# Mutations in a nanobody directed at an ABM domain-containing protein

The target is an ABM domain-containing protein from Pseudomonadota: MRGLRPTPHIKEGDMSAVDLIVVLQASEGRSEQLRDTLEALREASLQEPGCLDYRIAQGHLSANHFFLLERWTDAEALFQHEHTPHFLEGVARVQACCKSIDIQPVTWLPE

The starting nanobody, numbered sequentially along its chain, is: QVQLQESGGGLVQPGGSLRLSCAASGTTLPIFEMGWYRQAPGKERELVASITYSGSARYAESVEGRFTISRDNVKNTLYLQMNSLKPEDTAMYYCRDEISGSWGQGTQVTVSS

Here is the predicted structure of the unmutated complex.
Amino acid sequence: MRGLRPTPHIKEGDMSAVDLIVVLQASEGRSEQLRDTLEALREASLQEPGCLDYRIAQGHLSANHFFLLERWTDAEALFQHEHTPHFLEGVARVQACCKSIDIQPVTWLPE
Amino acid sequence: QVQLQESGGGLVQPGGSLRLSCAASGTTLPIFEMGWYRQAPGKERELVASITYSGSARYAESVEGRFTISRDNVKNTLYLQMNSLKPEDTAMYYCRDEISGSWGQGTQVTVSS
């Protein structure tokens, strides 16, 4: 009988997850448009099988700053996301609203 | 407006190598996906390889294993390393911003003995 003593086993897939932090700065007067676009992107992205997390934060010190926290199952999942209609349409709108976009692949440190 | 400028084309013997570059300017925003296309005389322009901002690459079957697409996001530059070149690879090569649809002017690659 197995399973009475759980052995923590982290699958190779968990080590392959792709984490992104995206920092966006809206152009003057475009914060509401950016927020609406990011919310639409989140709604659609969360329906993708490969999307593990997609959260949006607005800056406390500057309301023109937005932060996306994204987690994808693996690099293939991110590739599929980047070719969806909602991504292609959303990116065009995001680029029209922003004066800067910084995309950072990251590793979350242990809690 | 994104502006794209290719370089690195030339004349090379079969089996040789070339590295193409495509410098992007006119924007400070990320170019989320870029691609290399080629057009041989009398043929339609075809996708050779594409790469996302995150580095995920895809290749046409005819070049897989011989060509490598890469990008430098700091320099905003796209590359195509072409190895084991064949006469069939002779074409004008273009880079493209897949999001905006902008094209470069092209650089000629000729593979001939």

All structures and effects on binding described here are computational predictions, not measurements.

## L29H, T52L and R58N

In the starting binder, Leu29 of CDR1 lies against the target's Gln95, Ser100 and Ile101. In CDR2, Thr52 and Arg58 both touch target Phe79, and Thr52 also hydrogen-bonds to Glu82. Mutating all three is predicted to hurt binding severely. No reliable pose emerges. Leucine lacks threonine's hydroxyl, which may matter beside Glu82, but any of the mutations could be responsible.

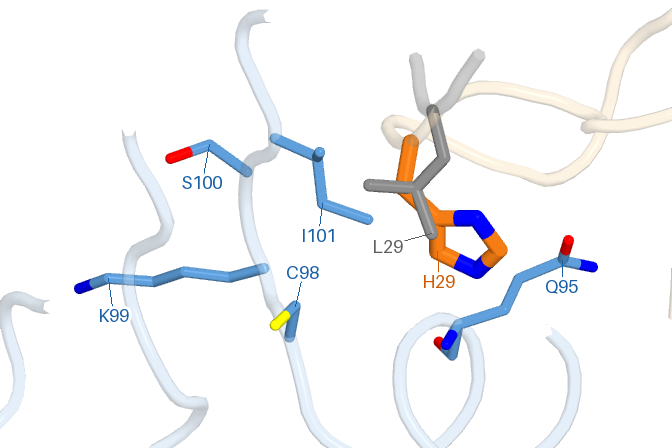
L29H beside target residues Gln95 to Ile101, with the old side chain in gray, the new one in orange and the target's residues in blue. Throughout, dashed lines are the polar contacts of just the one model drawn; the discussion ignores those that don't recur across predictions.

## L29T

Here only Leu29 changes, at its contact with target Gln95, Ser100 and Ile101. With L29T, the predicted affinity falls relative to the parent sequence. The complex is too uncertain to assign contacts, but the shorter threonine may lack the reach that this pose requires.

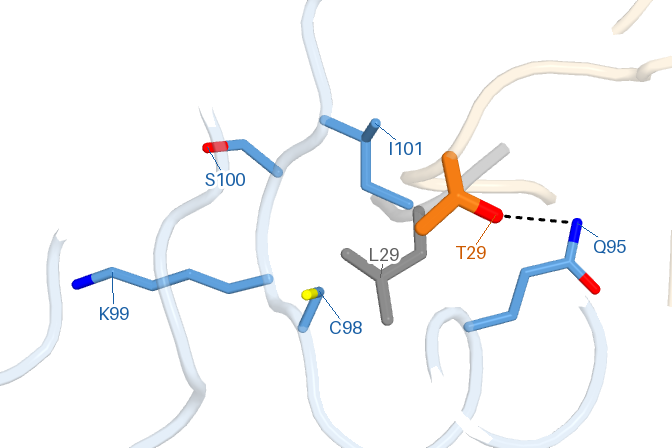
L29T beside target Gln95, Cys98, Lys99, Ser100 and Ile101.

## I99Y

Ile99, in the binder's CDR3, only grazes target Leu88, Val91 and Gln95. The computed effect of I99Y on binding is about neutral. The tyrosine settles against Leu88 and Val91, so there seems to be room for a ring, though filling it brings no clear benefit. The parent sequence is retained.

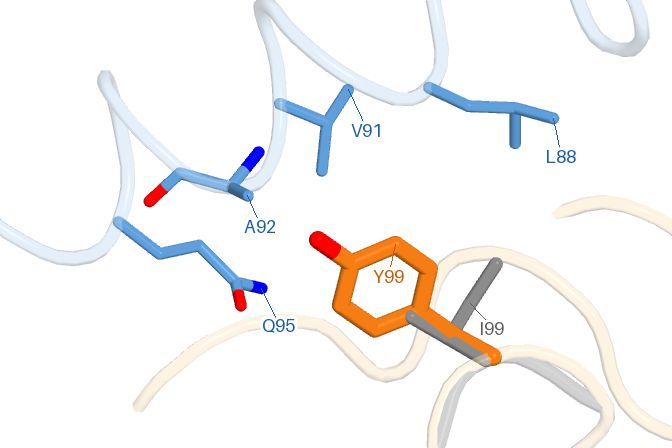
I99Y near target Leu88, Val91, Ala92 and Gln95, with the old binder laid onto the new pose.

## F32H, Y53W and S54N

The binder's Phe32 contacts target Phe87, Val91, Gln95 and Ile103. Its Tyr53 also meets Ile103, while Ser54 brushes Leu78 and Glu82. With these mutations, the binder is expected to hold the target far less firmly, and it has no dependable placement. A more polar ring at 32 or a bulkier one at 53 might suit this largely hydrophobic patch poorly, though neither is tested alone.

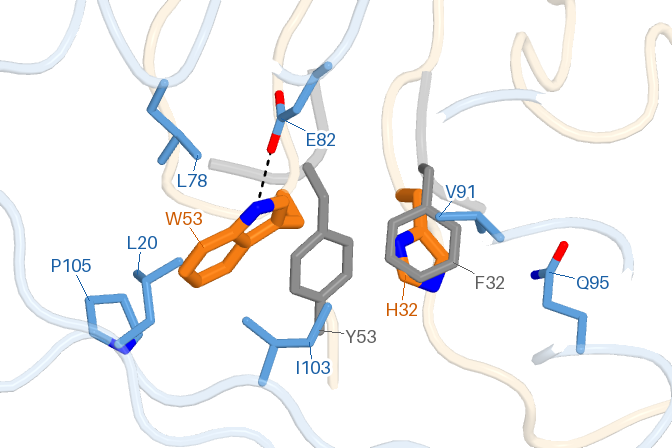
F32H and Y53W among target Leu20, Leu78, Glu82, Val91, Gln95, Ile103 and Pro105.

## T52V, Y53W and R58A

All three sites lie in CDR2: Thr52 engages target Phe79 and Glu82, Tyr53 touches Ile103, and Arg58 rests on Phe79. According to the prediction, the mutations make the binder worse at holding the target. The pose is unresolved. Valine keeps threonine's shape without its hydroxyl, again suggesting a role for the bond to Glu82, although the larger tryptophan and the shorter alanine could also contribute.

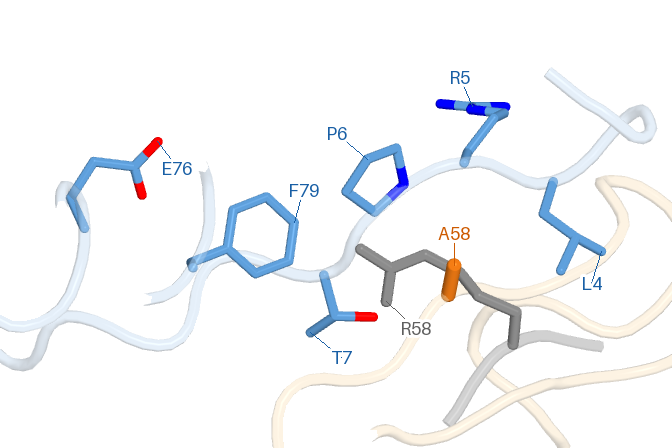
R58A near target Leu4, Arg5, Pro6, Thr7, Glu76 and Phe79.

## T28D, P30L and F32M

In CDR1, Thr28 skims target Lys99. Pro30 contacts Ile101 and Ile103 and makes a backbone hydrogen bond to Gln95, while Phe32 covers the patch around Phe87 and Val91. This design is likely on par with the parent sequence, which stays in place. It adopts a different pose: Asp28 has no lasting contact, Leu30 meets target Leu88, and Met32 lies against Glu82, Phe87 and Leu88. The new contacts appear to make up for those lost.

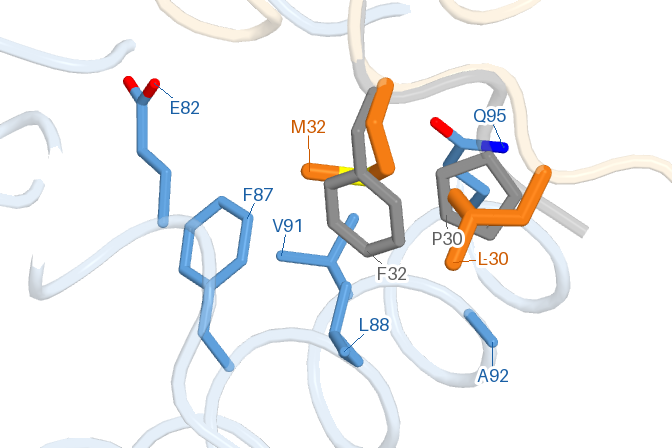
F32M and P30L near target Glu82, Phe87, Leu88, Val91, Ala92 and Gln95, with the old binder laid onto the new pose.

## F32L, Y53F and E98D

The binder's Phe32 and Tyr53 share target Ile103, with Phe32 also reaching Phe87, Val91 and Gln95. Glu98 of CDR3 has no stable partner on the target. Together, the three mutations are predicted to hurt binding. Although each is chemically conservative, the binder's position becomes uncertain, leaving no contacts to explain the loss.

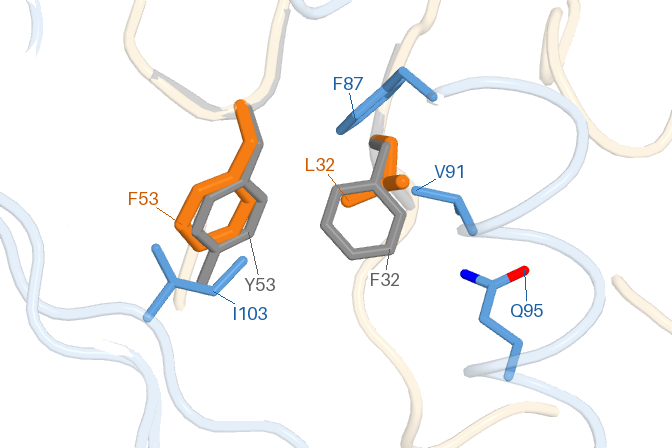
F32L and Y53F near target Phe87, Val91, Gln95 and Ile103, with the variant laid onto the earlier design's pose.

## T52K, S54D and S56F

Thr52 hydrogen-bonds to target Glu82 and, like the binder's Ser56, touches Phe79. Ser54 lies at the fringe of target Leu78 and Glu82. With these mutations, the modelled affinity falls steeply, and no convincing complex forms. Lysine and phenylalanine may crowd the target helix, or the aspartate may be repelled by Glu82.

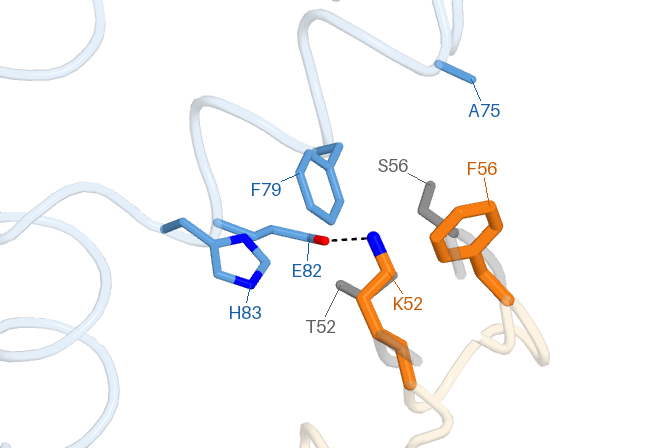
T52K and S56F beside target Ala75, Phe79, Glu82 and His83.

## P30L, Y53L and S56V

The binder's Pro30 contacts target Gln95, Ile101 and Ile103, its Tyr53 meets Ile103, and its Ser56 meets Phe79. The predicted effect of replacing them is strongly favorable, and this design becomes the parent sequence.

In a shifted pose, Leu30 keeps the backbone bond to Gln95 and the contact with Ile101. Leu53 lies against Phe87 and Ile103 and bonds through its backbone to Glu82, while Val56 reaches Ile10, Leu78 and Phe79. The binder's Ser54 gains contact with Leu78 and a backbone bond to Glu82, and its Phe32 leaves Phe87, Gln95 and Ile103 for Leu88. Aliphatic side chains plausibly seat CDR2 more closely on the helix, but no single mutation can be credited.

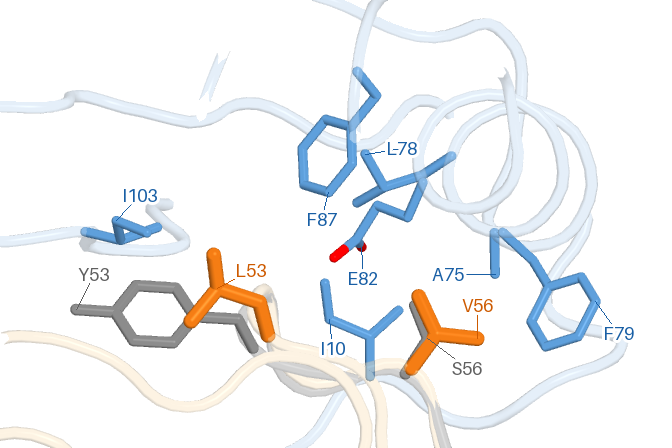
S56V and Y53L among target Ile10, Ala75, Leu78, Phe79, Glu82, Phe87 and Ile103, with the old binder laid onto the new pose.

## L29F, L53F and Y59R

Leu29 now runs along target Gln95 and Cys98 to Ile101, with a backbone bond to Gln95. Leu53 engages Glu82, Phe87 and Ile103, and Tyr59 makes no persistent contact. With these mutations, the binder is predicted to hold the target much less firmly. Its pose cannot be established, perhaps because a rigid ring fits poorly where one of the leucines sits.

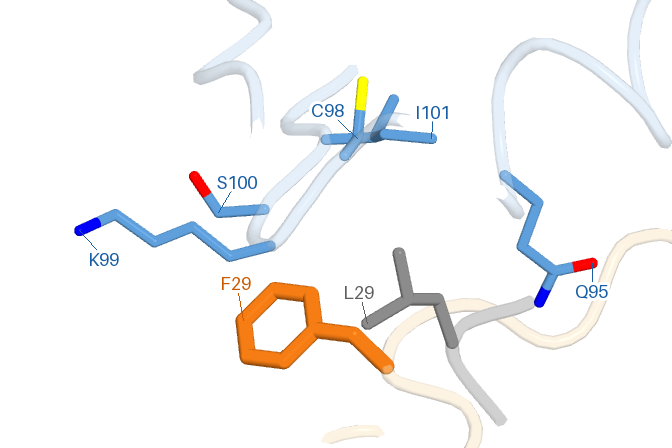
L29F beside target Gln95, Cys98, Lys99, Ser100 and Ile101.

## E33I

Glu33, in CDR1, hydrogen-bonds to target His83. The prediction is that E33I makes the binder far worse at holding the target. Isoleucine still touches His83 but cannot form the bond, and the binder's Leu30 loses contact with Ile101. In this parent sequence, nonpolar contact seems a poor substitute for the polar interaction.

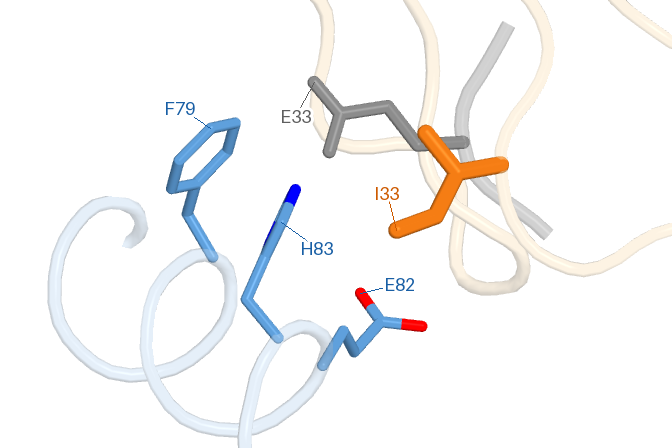
E33I beside target Phe79, Glu82 and His83.

## L29F, L53F and V56S

The binder's Leu29 lines the target from Gln95 to Ile101, Leu53 sits by Glu82, Phe87 and Ile103, and Val56 touches Ile10, Leu78 and Phe79. This design is likely a much poorer binder than the parent sequence, and yields no trustworthy pose. Serine offers less hydrophobic surface than valine, but the two phenylalanines also appear in an earlier large loss, so V56S need not be the cause.

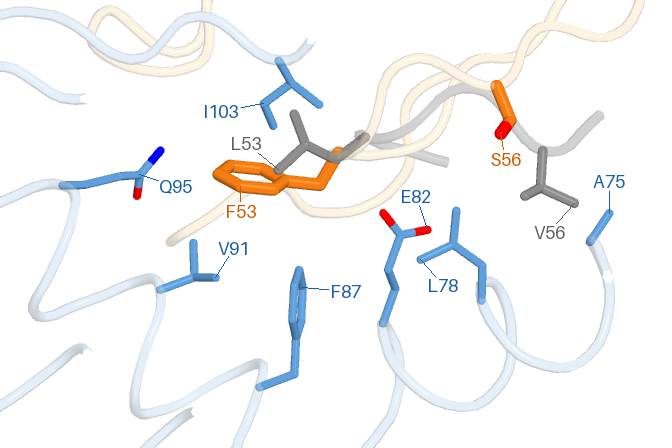
L53F and V56S among target Ala75, Leu78, Glu82, Phe87, Val91, Gln95 and Ile103.

## T28S, L53F and V56P

Thr28 makes only glancing contact with target Gln95, whereas Leu53 and Val56 hold CDR2 against Glu82, Phe87, Leu78 and Phe79. These mutations are expected to hurt binding greatly. The placement is again unreliable. L53F recurs, which suggests that a ring there disturbs the fit by Glu82, although proline at 56 could also distort the loop.

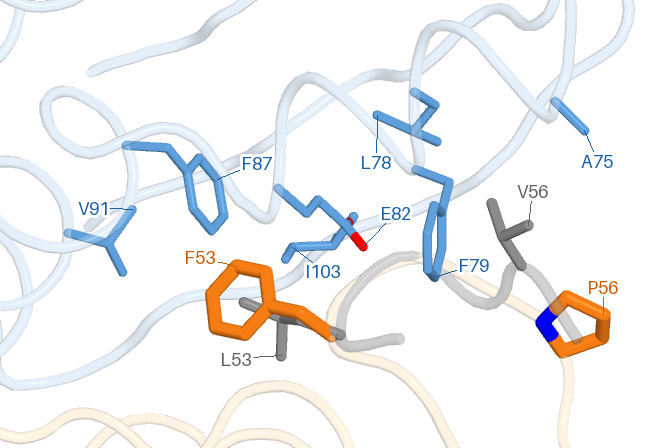
L53F and V56P among target Ala75, Leu78, Phe79, Glu82, Phe87, Val91 and Ile103.

## F32L, R58Q and Y59S

The binder's Phe32 rests on target Leu88, Val91 and Ala92. Arg58 forms a salt bridge with Glu76 and touches Phe79, while Tyr59 has no steady partner. With these mutations, the computed affinity drops sharply.

The pose shifts, and Leu32 retains only Leu88. Gln58 moves to target Pro8 and bonds to the backbone of His9, Ser59 remains unengaged, and the binder's Glu33 gains a salt bridge with Arg5. Both Gln58 and Val56 are now off Phe79, a loss that may outweigh the new polar contacts.

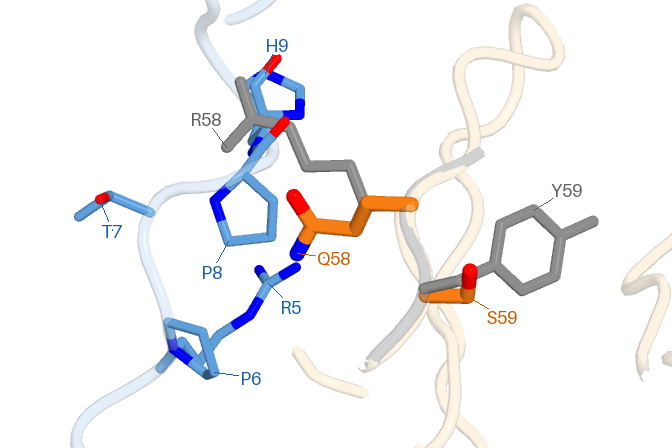
R58Q and Y59S near target Arg5 to His9, with the old binder laid onto the new pose.

## F32P

This mutation alone replaces the ring that contacts target Leu88, Val91 and Ala92. The modelled effect of F32P on binding is favorable, and it is carried into the parent sequence. Pro32 touches only Leu88, and the binder's Leu30 loses Ile101, so the contacts do not explain the gain. Proline may restrain CDR1 in a useful conformation.

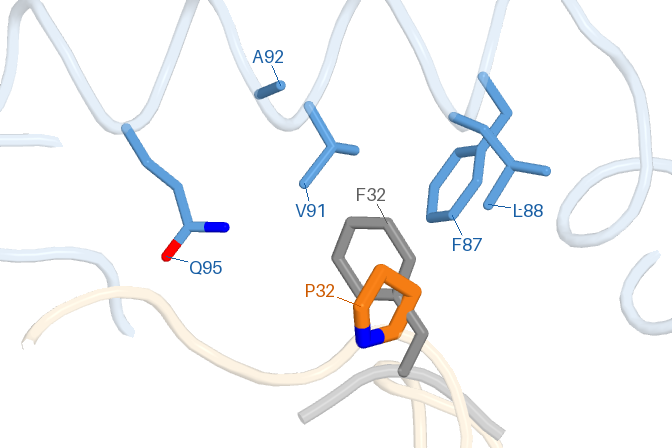
F32P near target Phe87, Leu88, Val91, Ala92 and Gln95.

## L30F

The binder's Leu30 leans on target Gln95 and hydrogen-bonds to it through the backbone. With L30F, the binder is predicted to hold the target about as firmly, and the parent sequence is unchanged.

Phe30 keeps the bond and also reaches Val91, Val94 and Ile101. The binder's Thr28 and Leu29 gain hydrogen bonds to Gln95, and Leu29 trades its packing against Gln95 for Cys98. Pro32 loses Leu88, however, so the gains and losses may cancel.

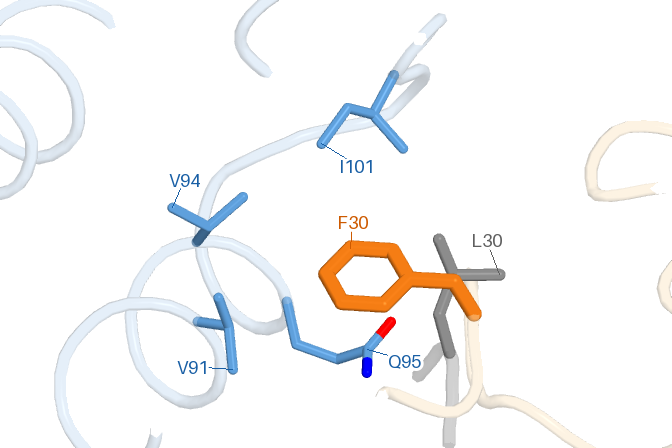
L30F among target Val91, Val94, Gln95 and Ile101.

## L29Y, E33H and L53N

Leu29 touches target Gln95, and Glu33 bonds to His83. Leu53 contacts Phe87, Val91 and Ile103, with its backbone bonded to Glu82. According to the prediction, mutating them leaves the binder much worse at holding the target. No credible pose is found. A polar asparagine in leucine's hydrophobic site is a plausible cause, though the CDR1 mutations may share responsibility.

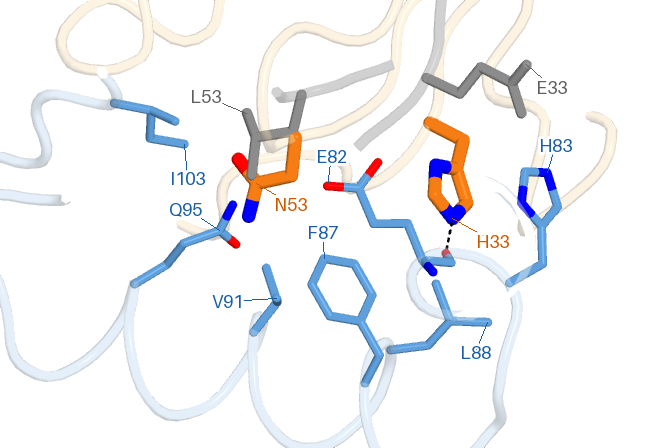
L53N and E33H near target Glu82, His83, Phe87, Leu88, Val91, Gln95 and Ile103.

## L29K, E33I and R58E

The binder's Leu29 meets target Gln95, and its Glu33 bonds to His83. Arg58 lies along Leu4, Arg5, Pro6 and Phe79 and pairs with Glu76. This design is likely a better binder than the parent sequence, and all three mutations are kept.

The pose shifts, with Lys29 against Gln95, Ile33 against His83, and Glu58 against Pro8 and Phe79. The binder's Ser54 exchanges Leu78 for Leu20 and its Ile99 gains Leu88, while Leu30 and framework Leu47 lose packing against Gln95 and Leu4, respectively. Because E33I alone is strongly unfavorable in an earlier parent sequence, its effect probably depends on Pro32, the accompanying mutations or the new pose.

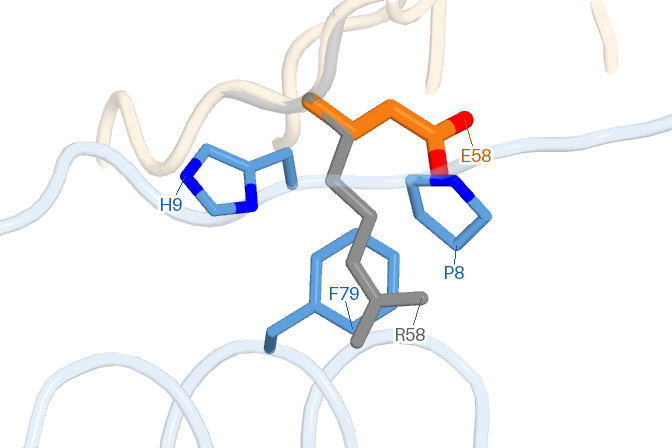
R58E near target Pro8, His9 and Phe79, with the old binder laid onto the new pose.

## The final design and the target's preferences

The best design combines L29K, P30L, F32P, E33I, Y53L, S56V and R58E. It is predicted to bind far better than the starting nanobody, through a confidently modelled interface.

Its sequence is: QVQLQESGGGLVQPGGSLRLSCAASGTTKLIPIMGWYRQAPGKERELVASITLSGVAEYAESVEGRFTISRDNVKNTLYLQMNSLKPEDTAMYYCRDEISGSWGQGTQVTVSS

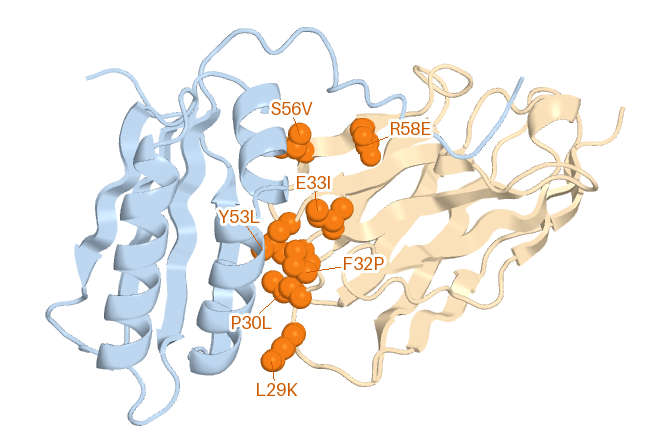
The whole final complex, with the target in pale blue, the binder in pale orange and the side chains that differ from the start as orange spheres.

The predictions favor an interface centred on CDR2. The binder's small, polar Thr52 and Ser54 hydrogen-bond to target Glu82, as does the backbone of residue 53. Around them, aliphatic side chains cover hydrophobic surface: Leu53 on target Phe87 and Ile103, and Val56 on Leu78 and Phe79. At binder position 58, contact with Phe79 seems more important than charge, since both arginine and glutamate can serve.

In CDR1, the predictions favor proline at 32, beside target Leu88, and leucine or phenylalanine at 30, with a backbone bond to Gln95. Position 29 accepts leucine or, in the final combination, lysine, both flexible enough to lie against Gln95. Position 33 faces His83, and its preference for glutamate or isoleucine depends on context. CDR3 position 99 tolerates isoleucine or tyrosine near Leu88.

The predictions disfavor threonine at 29 and removing Glu33's hydrogen bond with no other change. Replacing Thr52, introducing rings at 29, and putting phenylalanine, tryptophan or asparagine at 53 also appear best avoided, although that evidence comes only from combined mutations.